Student: The target is a YdhG-like domain-containing protein from Hyphomicrobiales.

Target sequence: MSRFDRDLDDLLARRPPGVATMSRALIATLRDIRPDLDATVRLGWGSVNFTHPRLGYLCCVYPGKEHAALVFADGRLLDHPRLVDDDKVKRVRWIPFAPGEAIPVDDIAILLAEAIALRS

Starting nanobody, numbered sequentially along its chain: EVQLVESGGGLVQPGRSLTLSCAASGFTIEDYLMGWYRQAPGKQRELVAAIHDESAEYIDSVRGRFTISRDNAKNSIYLQMNSLRPEDTALYYCARYPAGNENNLHDTYWGQGTQVTVSS

Backbone model:
Amino acid sequence: MSRFDRDLDDLLARRPPGVATMSRALIATLRDIRPDLDATVRLGWGSVNFTHPRLGYLCCVYPGKEHAALVFADGRLLDHPRLVDDDKVKRVRWIPFAPGEAIPVDDIAILLAEAIALRS
Amino acid sequence: EVQLVESGGGLVQPGRSLTLSCAASGFTIEDYLMGWYRQAPGKQRELVAAIHDESAEYIDSVRGRFTISRDNAKNSIYLQMNSLRPEDTALYYCARYPAGNENNLHDTYWGQGTQVTVSS
Repeated sequence: MSRFDRDLDDLLARRPPGVATMSRALIATLRDIRPDLDATVRLGWGSVNFTHPRLGYLCCVYPGKEHAALVFADGRLLDHPRLVDDDKVKRVRWIPFAPGEAIPVDDIAILLAEAIALRS
Repeated sequence: EVQLVESGGGLVQPGRSLTLSCAASGFTIEDYLMGWYRQAPGKQRELVAAIHDESAEYIDSVRGRFTISRDNAKNSIYLQMNSLRPEDTALYYCARYPAGNENNLHDTYWGQGTQVTVSS
């Protein structure tokens, strides 16, 4: 069992099973779209971070109490109807995914390509 | 409107204790990673303690002396500081971290701070 797998298990053990399942599905989706991104579990921050080898951190999967969020570092510069923010959040935006929700793979691929282009 | 209001600072002798409080409004603290930062004169702001769910993390210099806690009903976090030392002198800030990521520190929101002075 890899260090990533152990840390991911630890991260998700504190989440409802439906959120844990959604989080794993989002992580798998991101890895399938962009296998060149480095995935790192950040136990202290509660996230799985995706980092481009040249361009740096792009996005993370953030398991919550009721949703798994796909969080984009440059989210304010991206355009998608499902992107949300909160008060006093200046730059990041996220898409919350409920347990069992369909993952819009093509939309995520477009958002990732746009996030990379913003940094290129 | 999001607000964080710190209180409980003061002037104390080495070896004594203080409890800092942070009252949050405009958001639910349970949904965020929350923490305490401190800034000594002429130094960079540094993390002291963070809490996410029921897990707490501390920097080495305060481990065993400081305890972070959360009261969801009062929408508040606390920092119990025991065995205070002169090097703990700093302005202490309550912080709400951006969703799941240390790389998005520009989206960290914190209050005005509360001064702790430990005089020898």

All structures and binding outcomes here are computer predictions, not measurements.

Can you tell me whether the first step, L33A/H106E, damages the interface?

Tutor: No, it is predicted to benefit binding. In CDR3, H106 rests against the target's R91, whereas E106 forms salt bridges with the target's R76 and R91 and lies against its K90. An acid plausibly suits this basic patch. In CDR1, the smaller A33 still touches the target's W45, as L33 does. Neither mutation can take sole credit, and both enter the running best.

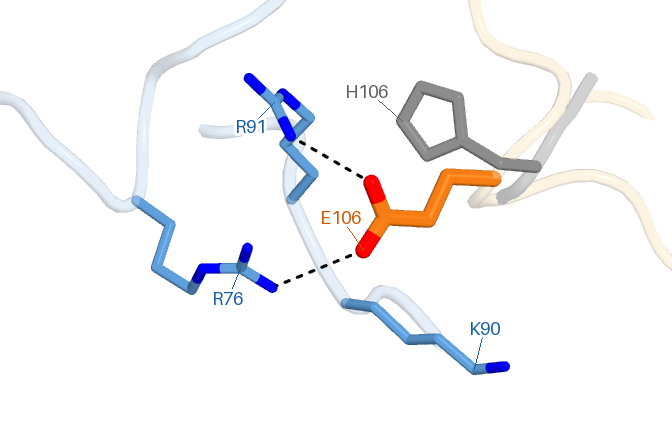
H106E, with the old side chain in gray, the new one in orange, and target residues R76, K90 and R91 in blue. In every panel, a dashed line is a polar contact in that particular model; the text goes by what most predictions agree on, which may be fewer bonds.

Student: Does the L105I variant outperform the running best at binding?

Tutor: No, they are predicted to perform alike. Neither leucine nor isoleucine keeps a lasting contact with the target at this CDR3 position, which may be why the branching matters so little. L105 stays.

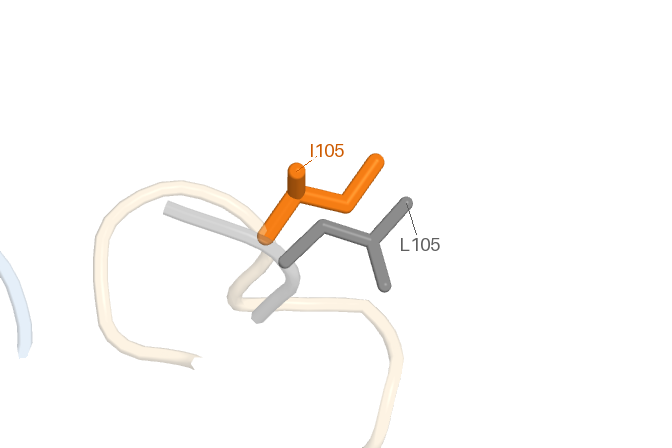
L105I, with no target residue near enough to be drawn.

Student: What is your best estimate: does N101S strengthen, weaken or preserve binding?

Tutor: It preserves it, by this prediction. N101 in CDR3 hydrogen bonds to the target's N49 and Y57 and leans on that tyrosine, while the shorter serine only grazes the target's V92. Those bonds seem to add little, perhaps because water can replace them. The running best keeps N101.

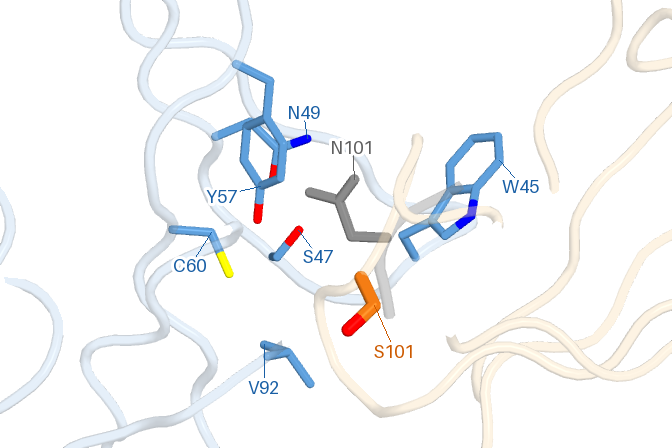
N101S among target residues including N49, Y57 and V92.

Student: Assume Y32I/D107G is introduced. Is binding predicted to drop?

Tutor: Yes, it is predicted to drop sharply. D107 in CDR3 lies along the target's loop from V89 to V92 and hydrogen bonds to the backbone of its K90, R91 and V92. Glycine has no side chain to accept such bonds and only skims the loop. Position 32 in CDR1 hardly reaches the target with either residue, so I suspect D107G, though the pair cannot prove it. Neither is kept.

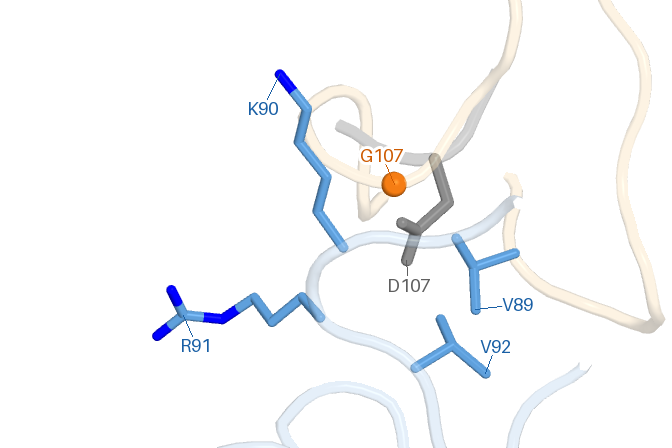
D107G beside target residues V89, K90, R91 and V92.

Student: Say I introduce H52Y/E102K. What happens to binding?

Tutor: Predicted binding decreases greatly, and the nanobody can no longer be placed reliably. H52 in CDR2 fits against the target's W45, G46 and Y62, hydrogen bonds to that tyrosine, and pairs backbone to backbone with the target's G44. E102 in CDR3 forms a salt bridge with the target's R42. Tyrosine may crowd the first site, and lysine may be repelled at the second. Both are dropped.

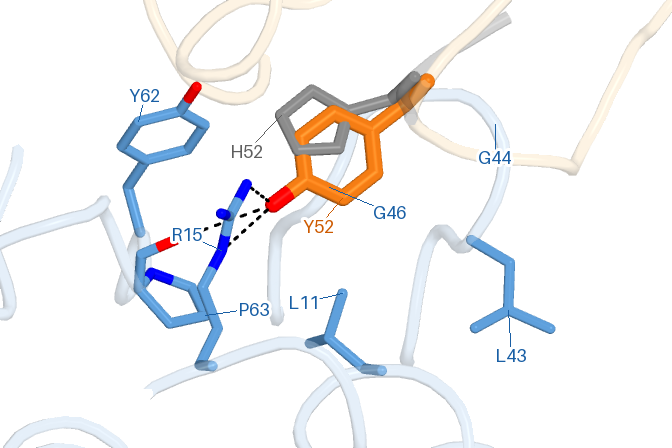
H52Y among target residues including R15, G44, G46 and Y62.

Student: What's the binding verdict on Y32N/G100F?

Tutor: Indifferent: no real change is predicted. In CDR3, G100 makes a backbone hydrogen bond to the target's S47. F100 bonds to the target's N49 instead and lays its ring against the target's C60, Y62 and V71. N32 loses the faint contacts of Y32. The added packing brings no net gain, for reasons the contacts don't reveal, and the running best is unchanged.

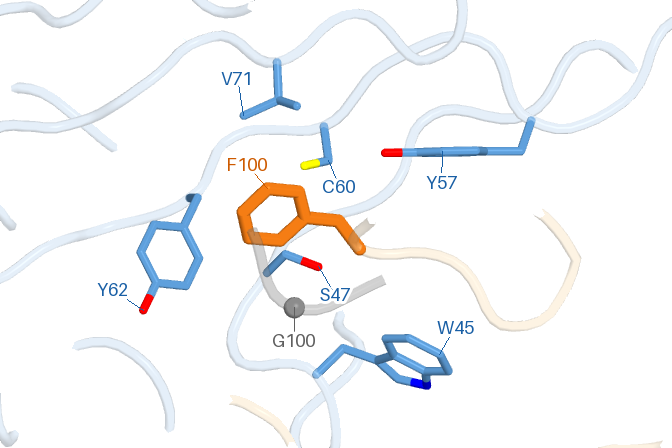
G100F with target residues including S47, C60, Y62 and V71.

Student: Would Y97R/E106R damage the interface?

Tutor: Yes, binding is expected to suffer. R106 trades the salt bridges with the target's R76 and R91 for a positive charge close to both, and the binder's D107 loses its packing against that R91. In CDR3, R97 touches the target's W45, as Y97 does. Repulsion is a plausible cause, although position 97 may contribute. Neither mutation is retained.

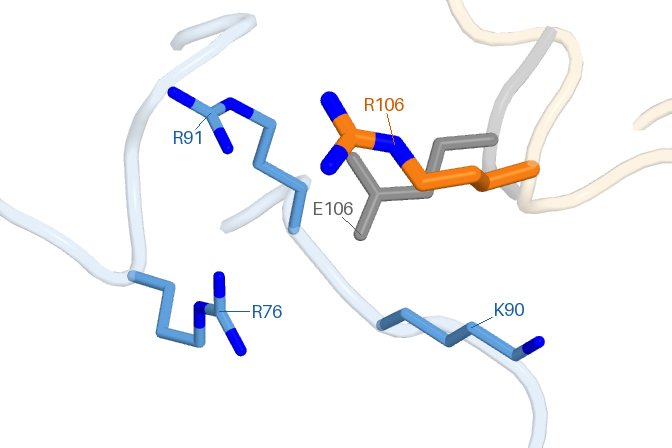
E106R near target residues R76, K90 and R91.

Student: Does D31S bind better than the running best?

Tutor: No, the two are modelled as about equal. D31 in CDR1 has a salt bridge with the target's K65 and a backbone hydrogen bond to the target's Y62, while serine merely brushes that tyrosine. This salt bridge appears dispensable, but with nothing gained, D31 remains.

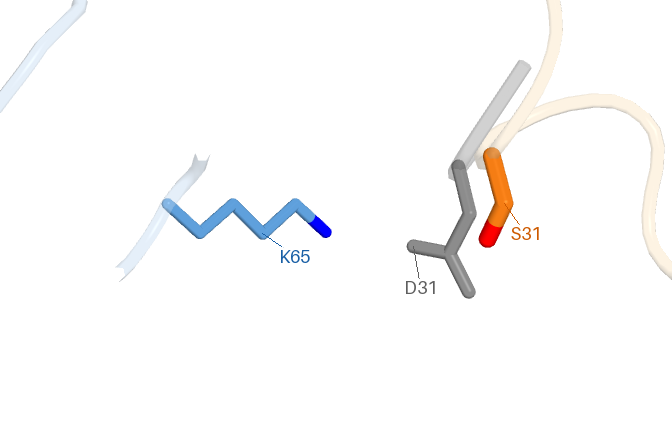
D31S next to target residue K65.

Student: Would you estimate that S55G/Y109D strengthens, weakens or preserves binding?

Tutor: It strengthens it, by this prediction. In CDR2, S55 rests on the target's L43, whereas G55 only lightly touches the target's L43 and G44. In CDR3, Y109 hydrogen bonds to the backbone of the target's K88, and D109 has no stable partner. The contacts therefore don't explain the gain. Glycine may ease a turn, and aspartate may suit the basic surface from a distance. Both join the running best.

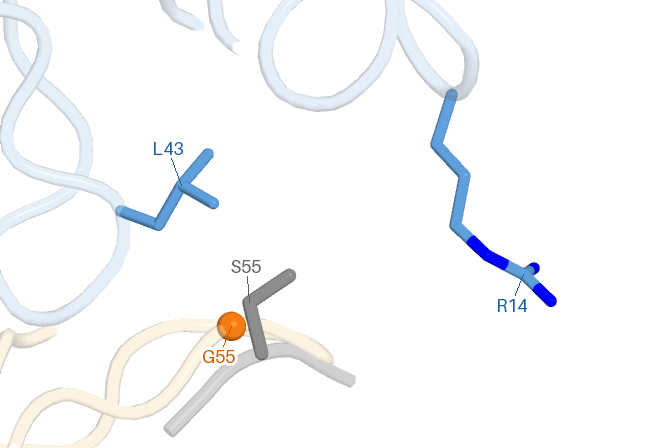
S55G beside target residues R14 and L43.

Student: Suppose H52K/E57Q is introduced. Is binding expected to fall?

Tutor: Yes, it is expected to fall steeply. K52 still lies against the target's W45, G46 and Y62, but loses the hydrogen bonds of histidine and brings a positive charge near the target's R15. In CDR2, Q57 keeps the hydrogen bond to the backbone of the target's G44, yet lacks the salt bridge that E57 makes with the target's R42. Both mutations make the binder more positive beside arginines, so either could hurt. Neither is kept.

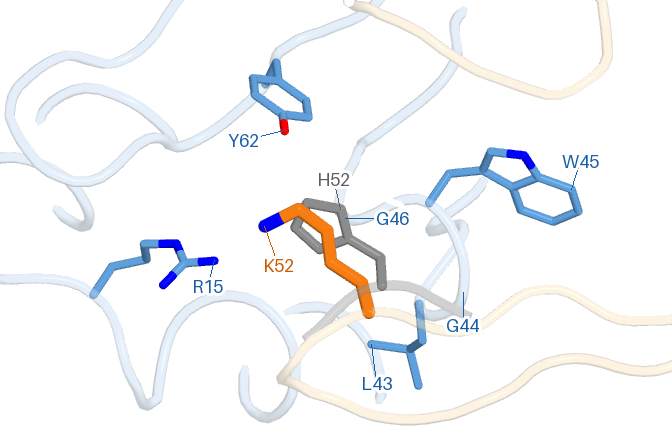
H52K with target residues including R15, W45, G46 and Y62.

Student: If I introduce G100V/D107I, what happens to binding?

Tutor: Computed binding decreases severely, leaving no trustworthy arrangement of the complex. In the running best, G100 just grazes the target's W45 and S47, while D107 holds the backbone of the target's K90 to V92. An isoleucine side chain cannot make those hydrogen bonds. Position 100 tolerates phenylalanine in an earlier pair, which points toward D107I, though branched valine could fit differently. Both are discarded.

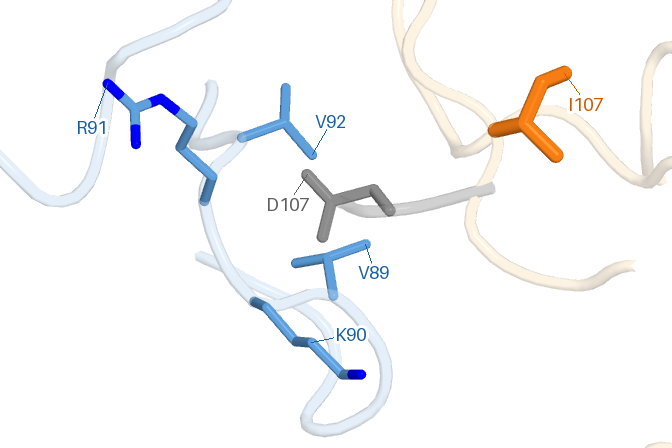
D107I, laid onto the earlier design's pose, with target residues V89, K90, R91 and V92.

Student: What's the verdict on H52I/N104F?

Tutor: Unfavorable: much weaker predicted binding, with no dependable placement from which to read new contacts. Isoleucine lacks the flat ring of H52 and its ability to hydrogen bond to the target's Y62. N104 in CDR3 only skims the target's A73, R91 and V92, but phenylalanine might crowd them. The loss fits a preference for histidine at 52 without isolating it. The running best stands.

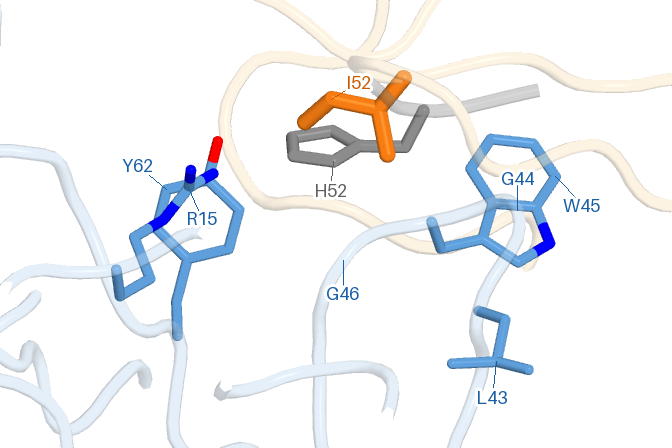
H52I among target residues including G44, W45, G46 and Y62.

Student: Can you tell me whether N104Q/D107K harms the interface?

Tutor: Yes, binding is predicted to suffer badly, and the bound arrangement becomes uncertain. N104Q modestly lengthens a side chain that has little contact. D107K reverses a charge beside the target's K90 and R91 and removes the carboxylate that suits their backbone, making it the likelier cause. Neither goes forward.

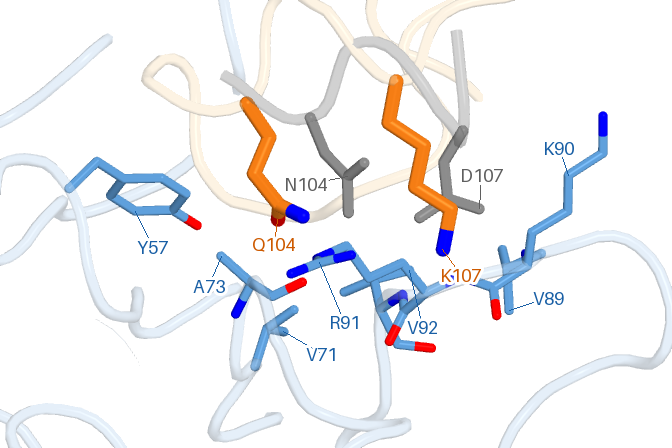
N104Q/D107K, laid onto the earlier design's pose, with target residues including A73, K90, R91 and V92.

Student: Does E57Y/Y97T outperform the running best?

Tutor: No, it is predicted to underperform. Tyrosine at binder position 57 scarcely reaches the target's R42 and G44, giving up the glutamate's salt bridge and hydrogen bond. T97 still meets the target's W45. The lost polar contacts could explain the decline, though the smaller threonine may share the blame. Both are set aside.

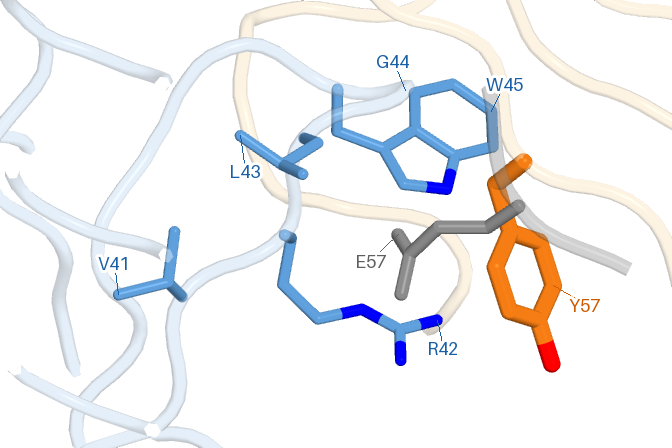
E57Y along target residues V41, R42, L43, G44 and W45.

Student: What is your best estimate for P98Y/N103I: stronger, weaker or preserved binding?

Tutor: Far weaker, by this prediction, and no reliable complex emerges. In the running best, P98 sits against the target's V89, and N103 has no persistent target contact. Proline restricts the backbone, so replacing it may reshape CDR3, as might a branched hydrophobic residue at 103. The contacts alone don't account for so large a loss. P98 and N103 stay.

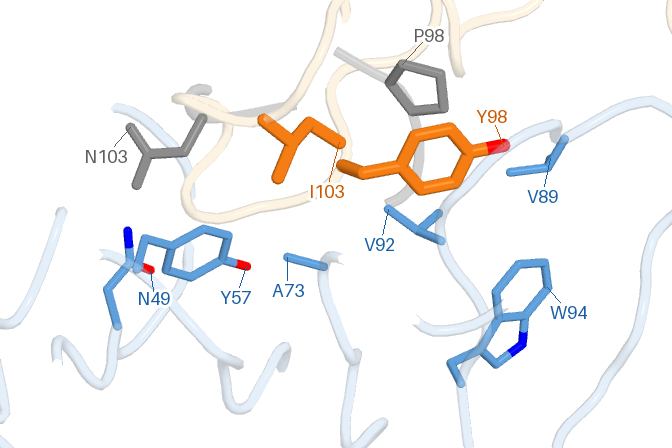
P98Y/N103I with target residues including Y57, V89, V92 and W94.

Student: Assume E57D/G100A is introduced. Does predicted binding drop?

Tutor: Yes, it is predicted to drop. D57 keeps the salt bridge with the target's R42 and hydrogen bonds to the backbone of its L43 and G44, while A100 gains contact with the target's Y62. These local contacts don't explain the decline. However, the binder's E54 loses its salt bridge with the target's R14, so the shorter acid may shift CDR2. Neither mutation is adopted.

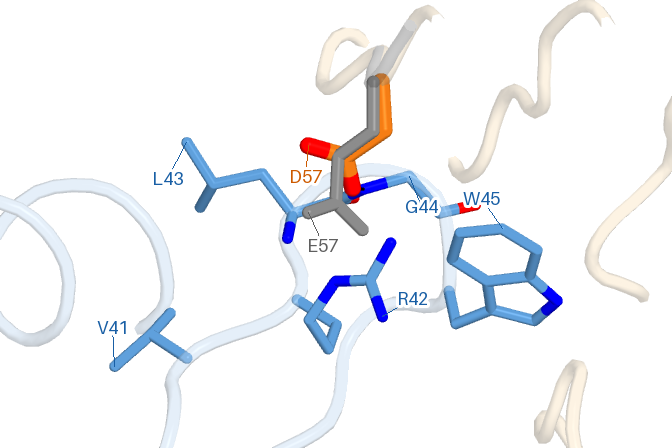
E57D beside target residues V41, R42, L43, G44 and W45.

Student: Say I introduce Y97L. What happens to binding?

Tutor: Predicted binding increases greatly, and here a single mutation is responsible. Leucine lies against the target's W45, just as tyrosine does. Elsewhere, A99 gains packing against the target's V71, while H52 and D107 lose theirs against the target's Y62 and V92, respectively. These shifts don't explain the size of the gain, but a compact nonpolar side chain may fit the tryptophan better. Y97L joins the running best.

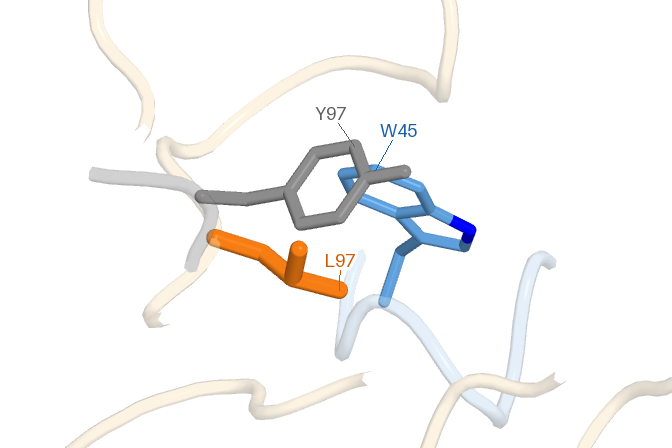
Y97L next to target residue W45.

Student: Which design ranks highest overall?

Tutor: The one carrying L33A/S55G/Y97L/H106E/Y109D. Its predicted binding is far better than that of the start, and its interface is modelled with confidence.

Its sequence: EVQLVESGGGLVQPGRSLTLSCAASGFTIEDYAMGWYRQAPGKQRELVAAIHDEGAEYIDSVRGRFTISRDNAKNSIYLQMNSLRPEDTALYYCARLPAGNENNLEDTDWGQGTQVTVSS

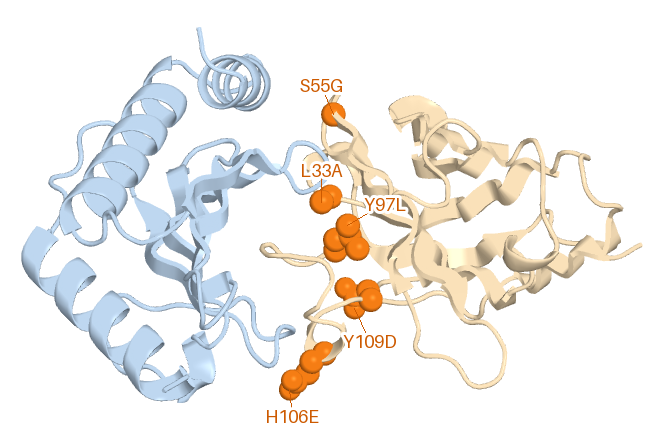
The whole final complex, with the target in pale blue, the binder in pale orange, and side chains that differ from the start as orange spheres.

Student: So what does this target want from a binder?

Tutor: The predictions favor acidic side chains facing its basic residues, and nonpolar packing around its W45. The binder surrounds that tryptophan with residues including A33, L47, A50, H52 and L97. Leucine at 97 is the clearest preference, since it improves the prediction on its own.

In CDR3, the favored design has D107 bonding to the backbone of the target's K90 to V92, E106 pairing with the target's R76, and E102 with the target's R42. In CDR2, it has histidine at 52 hydrogen bonding to the target's Y62, glutamate at 57 reaching the target's R42, and D53 and E54 meeting the target's R15 and R14. G55 and D109 are favored together, for unclear reasons. Binder positions 31, 32, 100, 101 and 105 each tolerate at least one substitution.

The predictions argue against replacing the binder's H52, E57 or D107, and possibly P98, although that evidence all comes from paired mutations. They also disfavor adding lysine or arginine opposite the target's R15, R42, R76 or R91.